Substitutions in a minibinder against a glyoxalase-related protein

The target is the glyoxalase-related protein domain-containing protein from Alphaproteobacteria.

Target sequence: MTMAHLTIDDLKSQARRLREAMSAAGTPLTHSAALELVAKSHGARDWNTLSALAARTDNVPAPPATVGAVVTGEYLGQRFRGKVLALRKLSNSDYHAITLHFDEPVDIVTFDSFSAFRQRVSGTIDGRGVSPQRTSNGRPHIVLDA

Starting binder sequence: SEERERLQRELILLLMLIFMRFSGEGIDEAIEEVAEMMRALRRNLEARVRRLESRLREALERGGPNREEAERAVERARRLAERLRRAR

In silico complex, binder last:
Amino acid sequence: MTMAHLTIDDLKSQARRLREAMSAAGTPLTHSAALELVAKSHGARDWNTLSALAARTDNVPAPPATVGAVVTGEYLGQRFRGKVLALRKLSNSDYHAITLHFDEPVDIVTFDSFSAFRQRVSGTIDGRGVSPQRTSNGRPHIVLDA
Amino acid sequence: SEERERLQRELILLLMLIFMRFSGEGIDEAIEEVAEMMRALRRNLEARVRRLESRLREALERGGPNREEAERAVERARRLAERLRRAR
Repeated sequence: MTMAHLTIDDLKSQARRLREAMSAAGTPLTHSAALELVAKSHGARDWNTLSALAARTDNVPAPPATVGAVVTGEYLGQRFRGKVLALRKLSNSDYHAITLHFDEPVDIVTFDSFSAFRQRVSGTIDGRGVSPQRTSNGRPHIVLDA
Repeated sequence: SEERERLQRELILLLMLIFMRFSGEGIDEAIEEVAEMMRALRRNLEARVRRLESRLREALERGGPNREEAERAVERARRLAERLRRAR
């Protein structure tokens, strides 16, 4: 299992939770002290170092899915469970082309207008696993669960 | 005082490291454990550090790396707890 990716926002949330817990325990911390404690707890020299590393990681995004993995999510608003058959980063973008094979065919709104349904679909997703294409009611075509 | 606040932050850091790196807890679990320890009266903190030392020894015997580093961290935490007790 790869280590969970921690963003700057994740790290700030950790500092906030630490600060709240210490205040409740009668040992209040300043905001800057909490950030420094979180940074050092993660093995960094100080907050500037940790935040710079987290910012670099945010600029080199992890792939939104792993080929061969089983994923869950929504396709055209319908829940699915399926396998990632292919993933390809699209040039000059944060988007990926993804091909999914669903465990069960997806019906209803995901069918062609002539009631054809598919168990294998292709689409485009961003780094969070969400399609830029939208249905007429504003739903993304593909949403992978986090 | 400024000295007391500095000692408290140093102790919090050492306890966080002990729980996260040597006991294998995630940061949220470590936060709760450290908050509980900081709530203890100064005279009770030494006893709680000794219980933590025992728990860590058991965890390291089950195959934990960095035994020497963990032992040094606990000893430093114990000394800081004593200094805080005396700085009343």

Every structure and effect on binding described here comes from computational prediction, not laboratory measurement.

The first candidate is Q8T/M20Y/I31M. In the starting binder, Q8 rests on target T27, M20 on target S41, and I31 on target R17 and L18. After these substitutions, the binder is predicted to hold on far more loosely. No reliable pose emerges, so the cause is unclear, though tyrosine may be too bulky beside S41. The starting design remains the parent sequence, on which candidates are built until one improves on it.

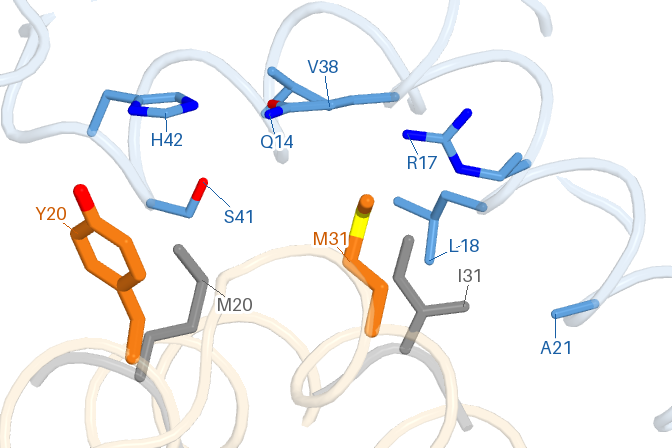
Binder I31M and M20Y near target R17, L18 and S41, with old side chains gray, new ones orange and target residues blue. Each close-up shows one of several predicted models, with close polar atoms joined by dashes; the text follows the consensus of the predictions, so the two can differ.

E25R/A87L/R88Q changes binder residues in the loops and fourth helix, none in steady contact with the target. The combination is predicted to help binding and becomes the parent sequence. The new residues make no steady contact either, leaving the gain unexplained.

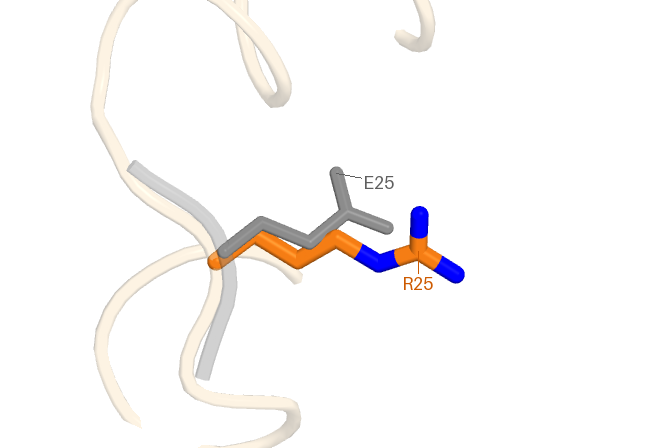
Binder E25R, with no target residue close enough to draw.

L17D/M20H/A35V replaces binder L17 and M20, both against target S41, and A35, against target A21. In this variant, modelled binding is far weaker than in the parent sequence. The binder cannot be placed with confidence. Burying aspartate's charge could be costly, as could fitting valine where two alanines meet.

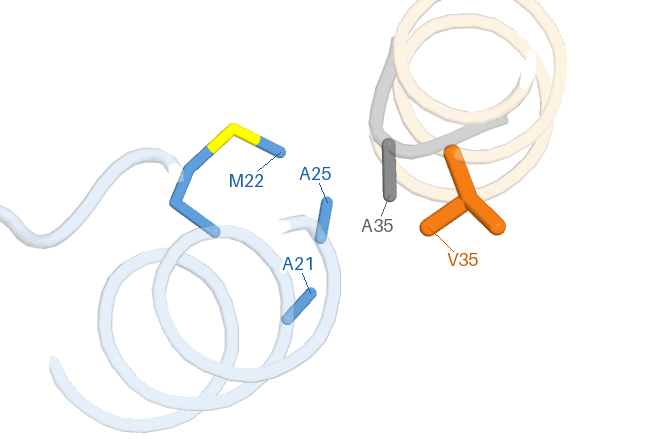
Binder A35V, overlaid on the parent pose, near target A21, M22 and A25.

In R9K/M20R/A35L, the binder's original R9 grazes target L29, A33 and L37, while M20 and A35 meet target S41 and A21. The predicted hold is much looser, with no dependable pose. Enlarging binder position 35 may again keep the helices apart, although the other substitutions could contribute.

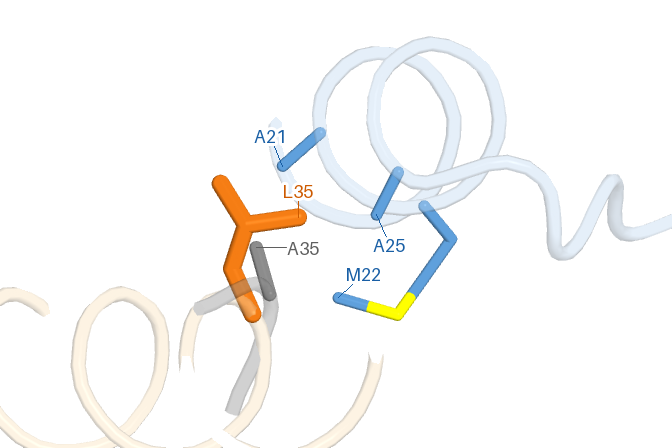
Binder A35L, overlaid on the parent pose, beside target A21, M22 and A25.

E5R/Q8E/R48F alters binder Q8, which lies against target T27, and two residues without steady target contacts. Computed binding improves greatly, and all three substitutions join the parent sequence. Binder E8 still meets T27, while R5 and F48 make no lasting contact. Elsewhere, binder M16 gains target L18 and binder L13 loses target L37. These small changes do not explain so large a gain, and no single substitution can be credited.

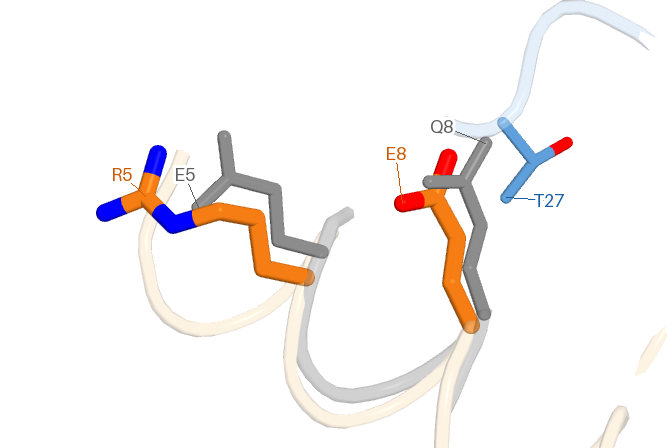
Binder Q8E and E5R, with target T27.

I12V/D28S/V34L changes binder I12, which sits on target M22 and L37, D28, which forms a salt bridge with target R17, and V34, which touches target M22. Predicted binding is weaker than in the parent sequence. Binder V12 keeps only L37, S28 hydrogen-bonds to R17, and L34 stays on M22. The shorter side chain and lost charge pair may outweigh new packing by binder L13 and M38.

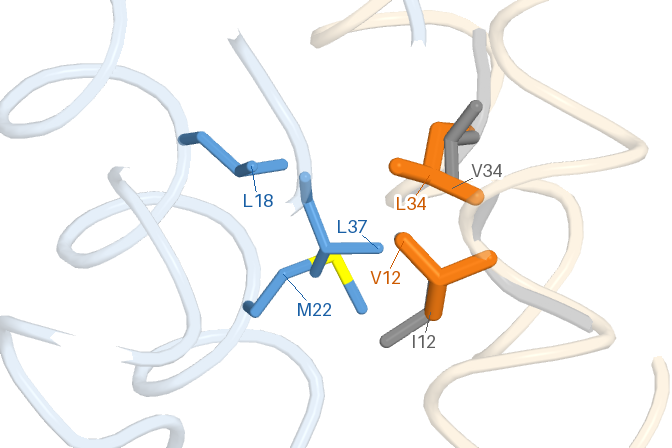
Binder I12V and V34L near target L18, M22 and L37, with the parent overlaid on the new pose.

R9M/I12L/M16Y lies along the binder's first helix, where R9 brushes the target, I12 meets target M22 and L37, and M16 meets target L18. The binder is expected to grip far more loosely. Its M9 reaches target L29, L12 adds that same residue, and Y16 spans target L18, L37 and S41. However, the pose shifts, and binder E8 and L17 lose their contacts. The large ring may gain local packing at the expense of overall fit.

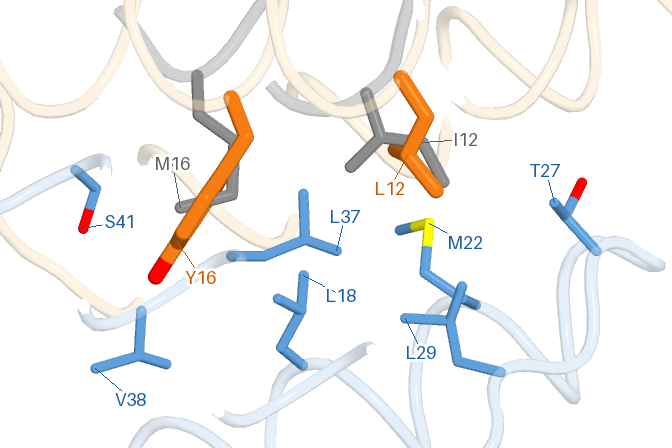
Binder I12L and M16Y among target L18, M22, L29, L37 and S41.

L13Y/I27Q/R39M replaces binder residues that touch target K40, Q14 and A25, respectively. The set is predicted to hurt binding badly. Without a trustworthy pose the cause is uncertain, but polar glutamine may substitute poorly for isoleucine's hydrophobic surface.

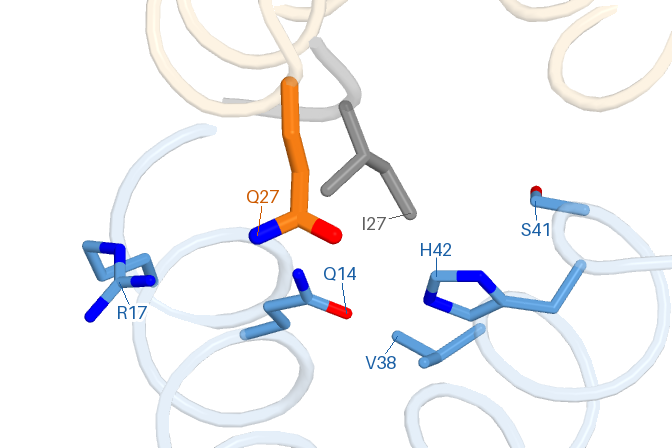
Binder I27Q, overlaid on the parent pose, near target Q14, R17 and H42.

In L13V/A35G/R42G, the binder's original L13 leans on target K40, A35 sits on target A21, and R42 skims target A25 and G26. The modelled association is far weaker. In a shifted pose, binder V13 meets target L37 and K40, but G35 makes only glancing contact, G42 has no steady partner, and M16 loses target L18. Two flexible glycines may destabilize the binder's second helix while removing packing surface.

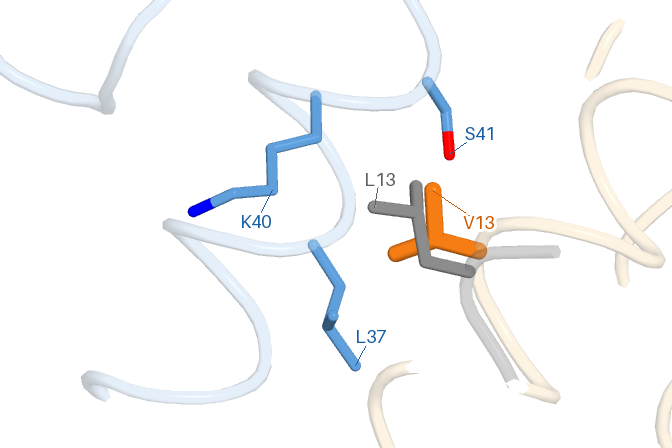
Binder L13V beside target L37, K40 and S41.

I27T/I31Q/M38V changes the binder's second helix, where I27 meets target Q14, I31 covers target R17 and L18, and M38 grazes target M22, A25 and T27. The predicted grip is far looser, and no clear pose results. Making both isoleucines polar plausibly spoils the helix's hydrophobic face.

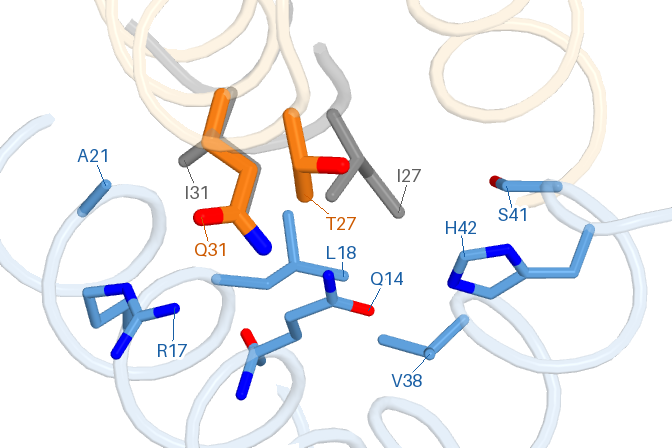
Binder I31Q and I27T, overlaid on the parent pose, near target Q14, R17 and L18.

E8H/M20S/R42I replaces binder E8, on target T27, and two lightly engaged residues, M20 by target S41 and R42 by target A25 and G26. Computed binding is about unchanged, so the parent sequence stays. Binder H8 hydrogen-bonds to the backbone of target T27 and touches target L29, I42 rests on target G26 and T27, and S20 has no steady contact. Added contacts need not improve a prediction, and binder position 20 seems able to shrink.

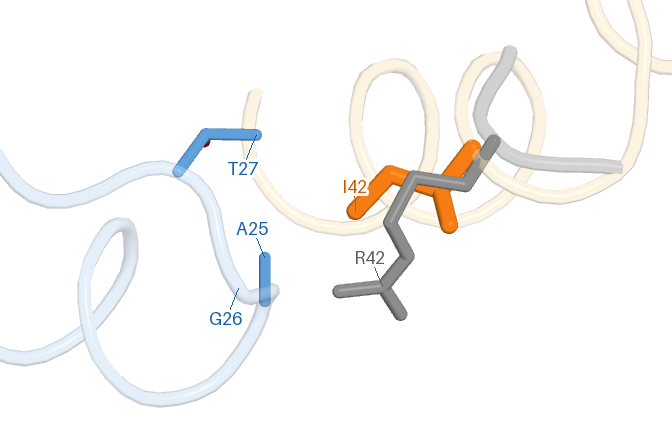
Binder R42I beside target A25, G26 and T27.

E8H/M38D/R42M also changes binder E8 and R42, now with M38, which lightly touches target M22, A25 and T27. This variant's predicted binding is far weaker. None of the new residues holds a contact, and the pose shifts, separating binder I12, L13 and M16 from target L37, K40 and L18. Since E8H is tolerated in the previous candidate, a charge beside the target's hydrophobic M22 is a likelier cause.

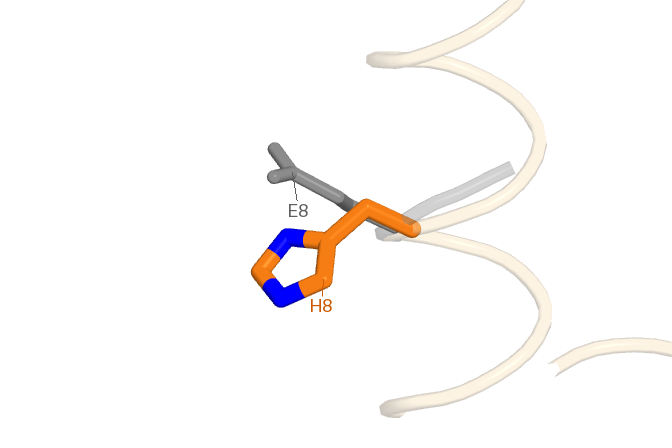
Binder E8H, with the parent overlaid on the new pose and no target residue close enough to draw.

M16S/D28Q/R42M replaces binder M16, on target L18, D28, paired with target R17, and the lightly engaged R42. The binder is predicted to hold much more loosely and has no reliable placement. Losing hydrophobic packing and a salt bridge together could account for this.

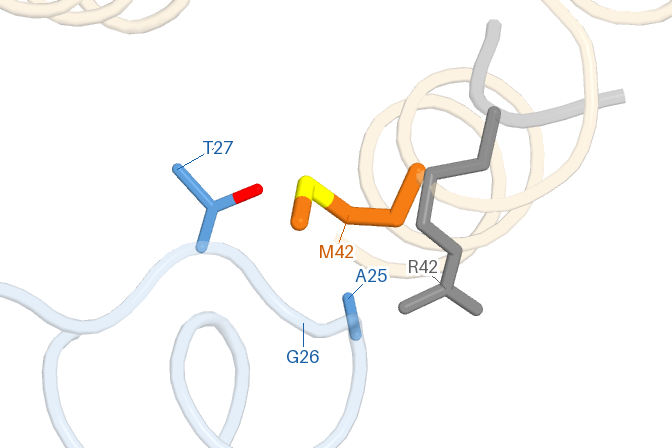
Binder R42M, overlaid on the parent pose, near target A25, G26 and T27.

R9M/I12L/L13Y alters the binder's glancing R9, its I12 on target M22 and L37, and its L13 on target K40. The combination hurts computed binding. Binder M9 meets target A33, L12 trades target M22 for L29, and Y13 covers target L37 and K40. Meanwhile binder M16, L17 and I31 each lose a contact, suggesting that the new shapes disturb packing farther along.

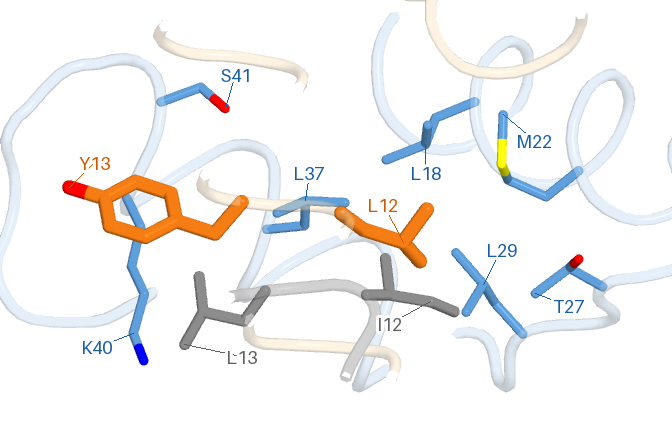
Binder I12L and L13Y among target M22, L29, L37 and K40.

I12Y/L13F/D28Q replaces the binder residues that meet target M22, L37, K40 and R17. The modelled interaction is far weaker than the parent sequence's. The binder adopts a different pose, with Y12 on target M22 and T27, F13 on target A33 and L37, and Q28 just reaching target A21. The rings may not fit the original arrangement, which also lacks its salt bridge.

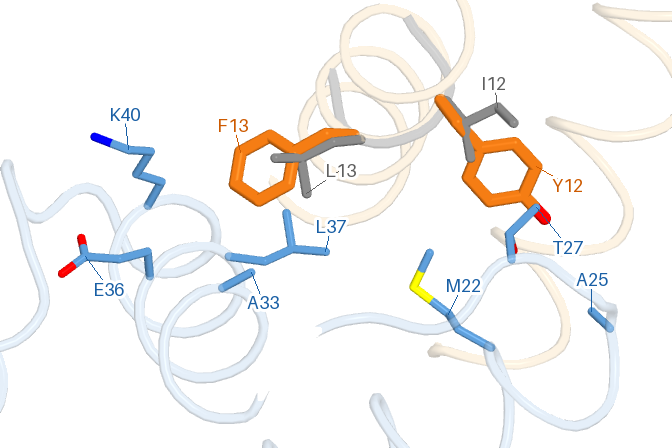
Binder I12Y and L13F near target M22, T27, A33 and L37, with the parent overlaid on the new pose.

E8H/D28T/A35I changes the binder's partners for target T27, R17 and A21, respectively. The expected hold is far looser, and the pose is uncertain. Threonine cannot form the salt bridge and isoleucine may crowd A21, but their effects cannot be separated.

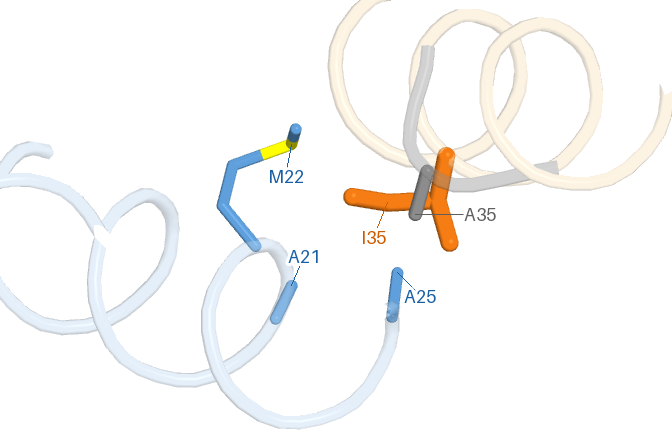
Binder A35I beside target A21, M22 and A25.

In E8D/R9F/L17P, the binder's original E8 meets target T27, R9 skims target L29, A33 and L37, and L17 rests on target S41. Predicted binding is about the same, and the parent sequence is kept. Binder D8 retains T27, F9 lies across target A33, E36 and L37, and P17 has no steady contact. The ring's packing may offset the cost of proline, which usually disrupts helices.

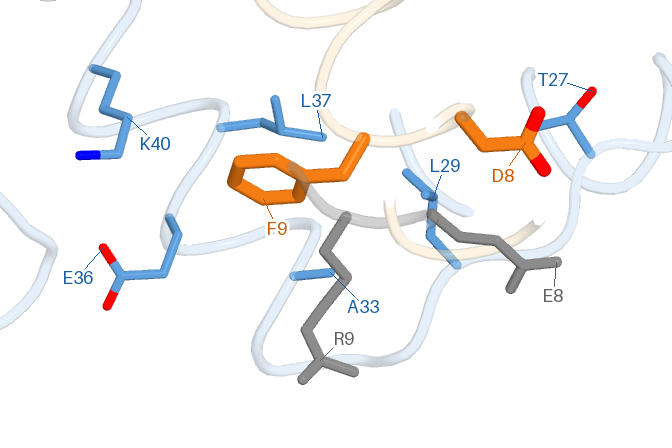
Binder R9F and E8D near target T27, A33, E36 and L37.

The best design combines E25R/A87L/R88Q with E5R/Q8E/R48F. It is predicted to bind far better than the start, with a confidently modelled interface.

Final binder sequence: SEERRRLERELILLLMLIFMRFSGRGIDEAIEEVAEMMRALRRNLEAFVRRLESRLREALERGGPNREEAERAVERARRLAERLRRLQ

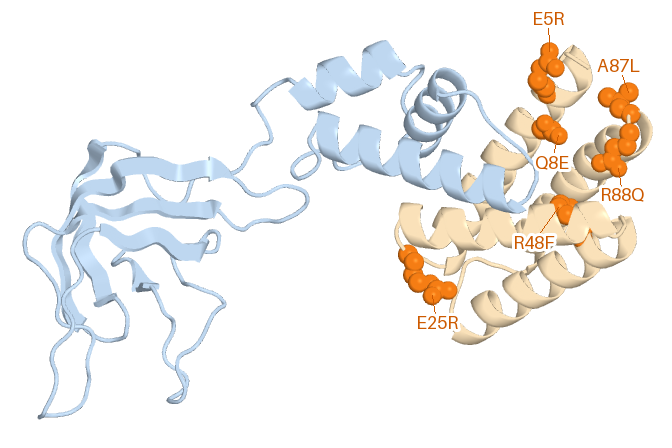
The final complex, with the target pale blue, the binder pale orange and side chains that differ from the start as orange spheres.

The predictions favor a binder whose first two helices present a hydrophobic face of moderately sized side chains. On the first, binder I12 meets target M22 and L37, L13 meets target K40, and M16 meets target L18. On the second, binder I27 meets target Q14, I31 covers target R17 and L18, and V34 meets target M22. They also favor aspartate at binder position 28 to pair with target R17, and alanine at 35 opposite target A21. Binder E8, L17 and R39 add contacts with target T27, S41 and A25, although positions 8 and 17, like 9, 20 and 42, tolerate some changes.

Because substitutions come in groups, each preference is an inference. The predictions argue against aromatic rings at binder positions 12, 13 and 16, polar residues at 27 and 31, a negative charge at 38, loss of the charge at 28, and glycine or larger aliphatic residues at 35. They favor preserving this central face and varying its edge and positions outside the interface.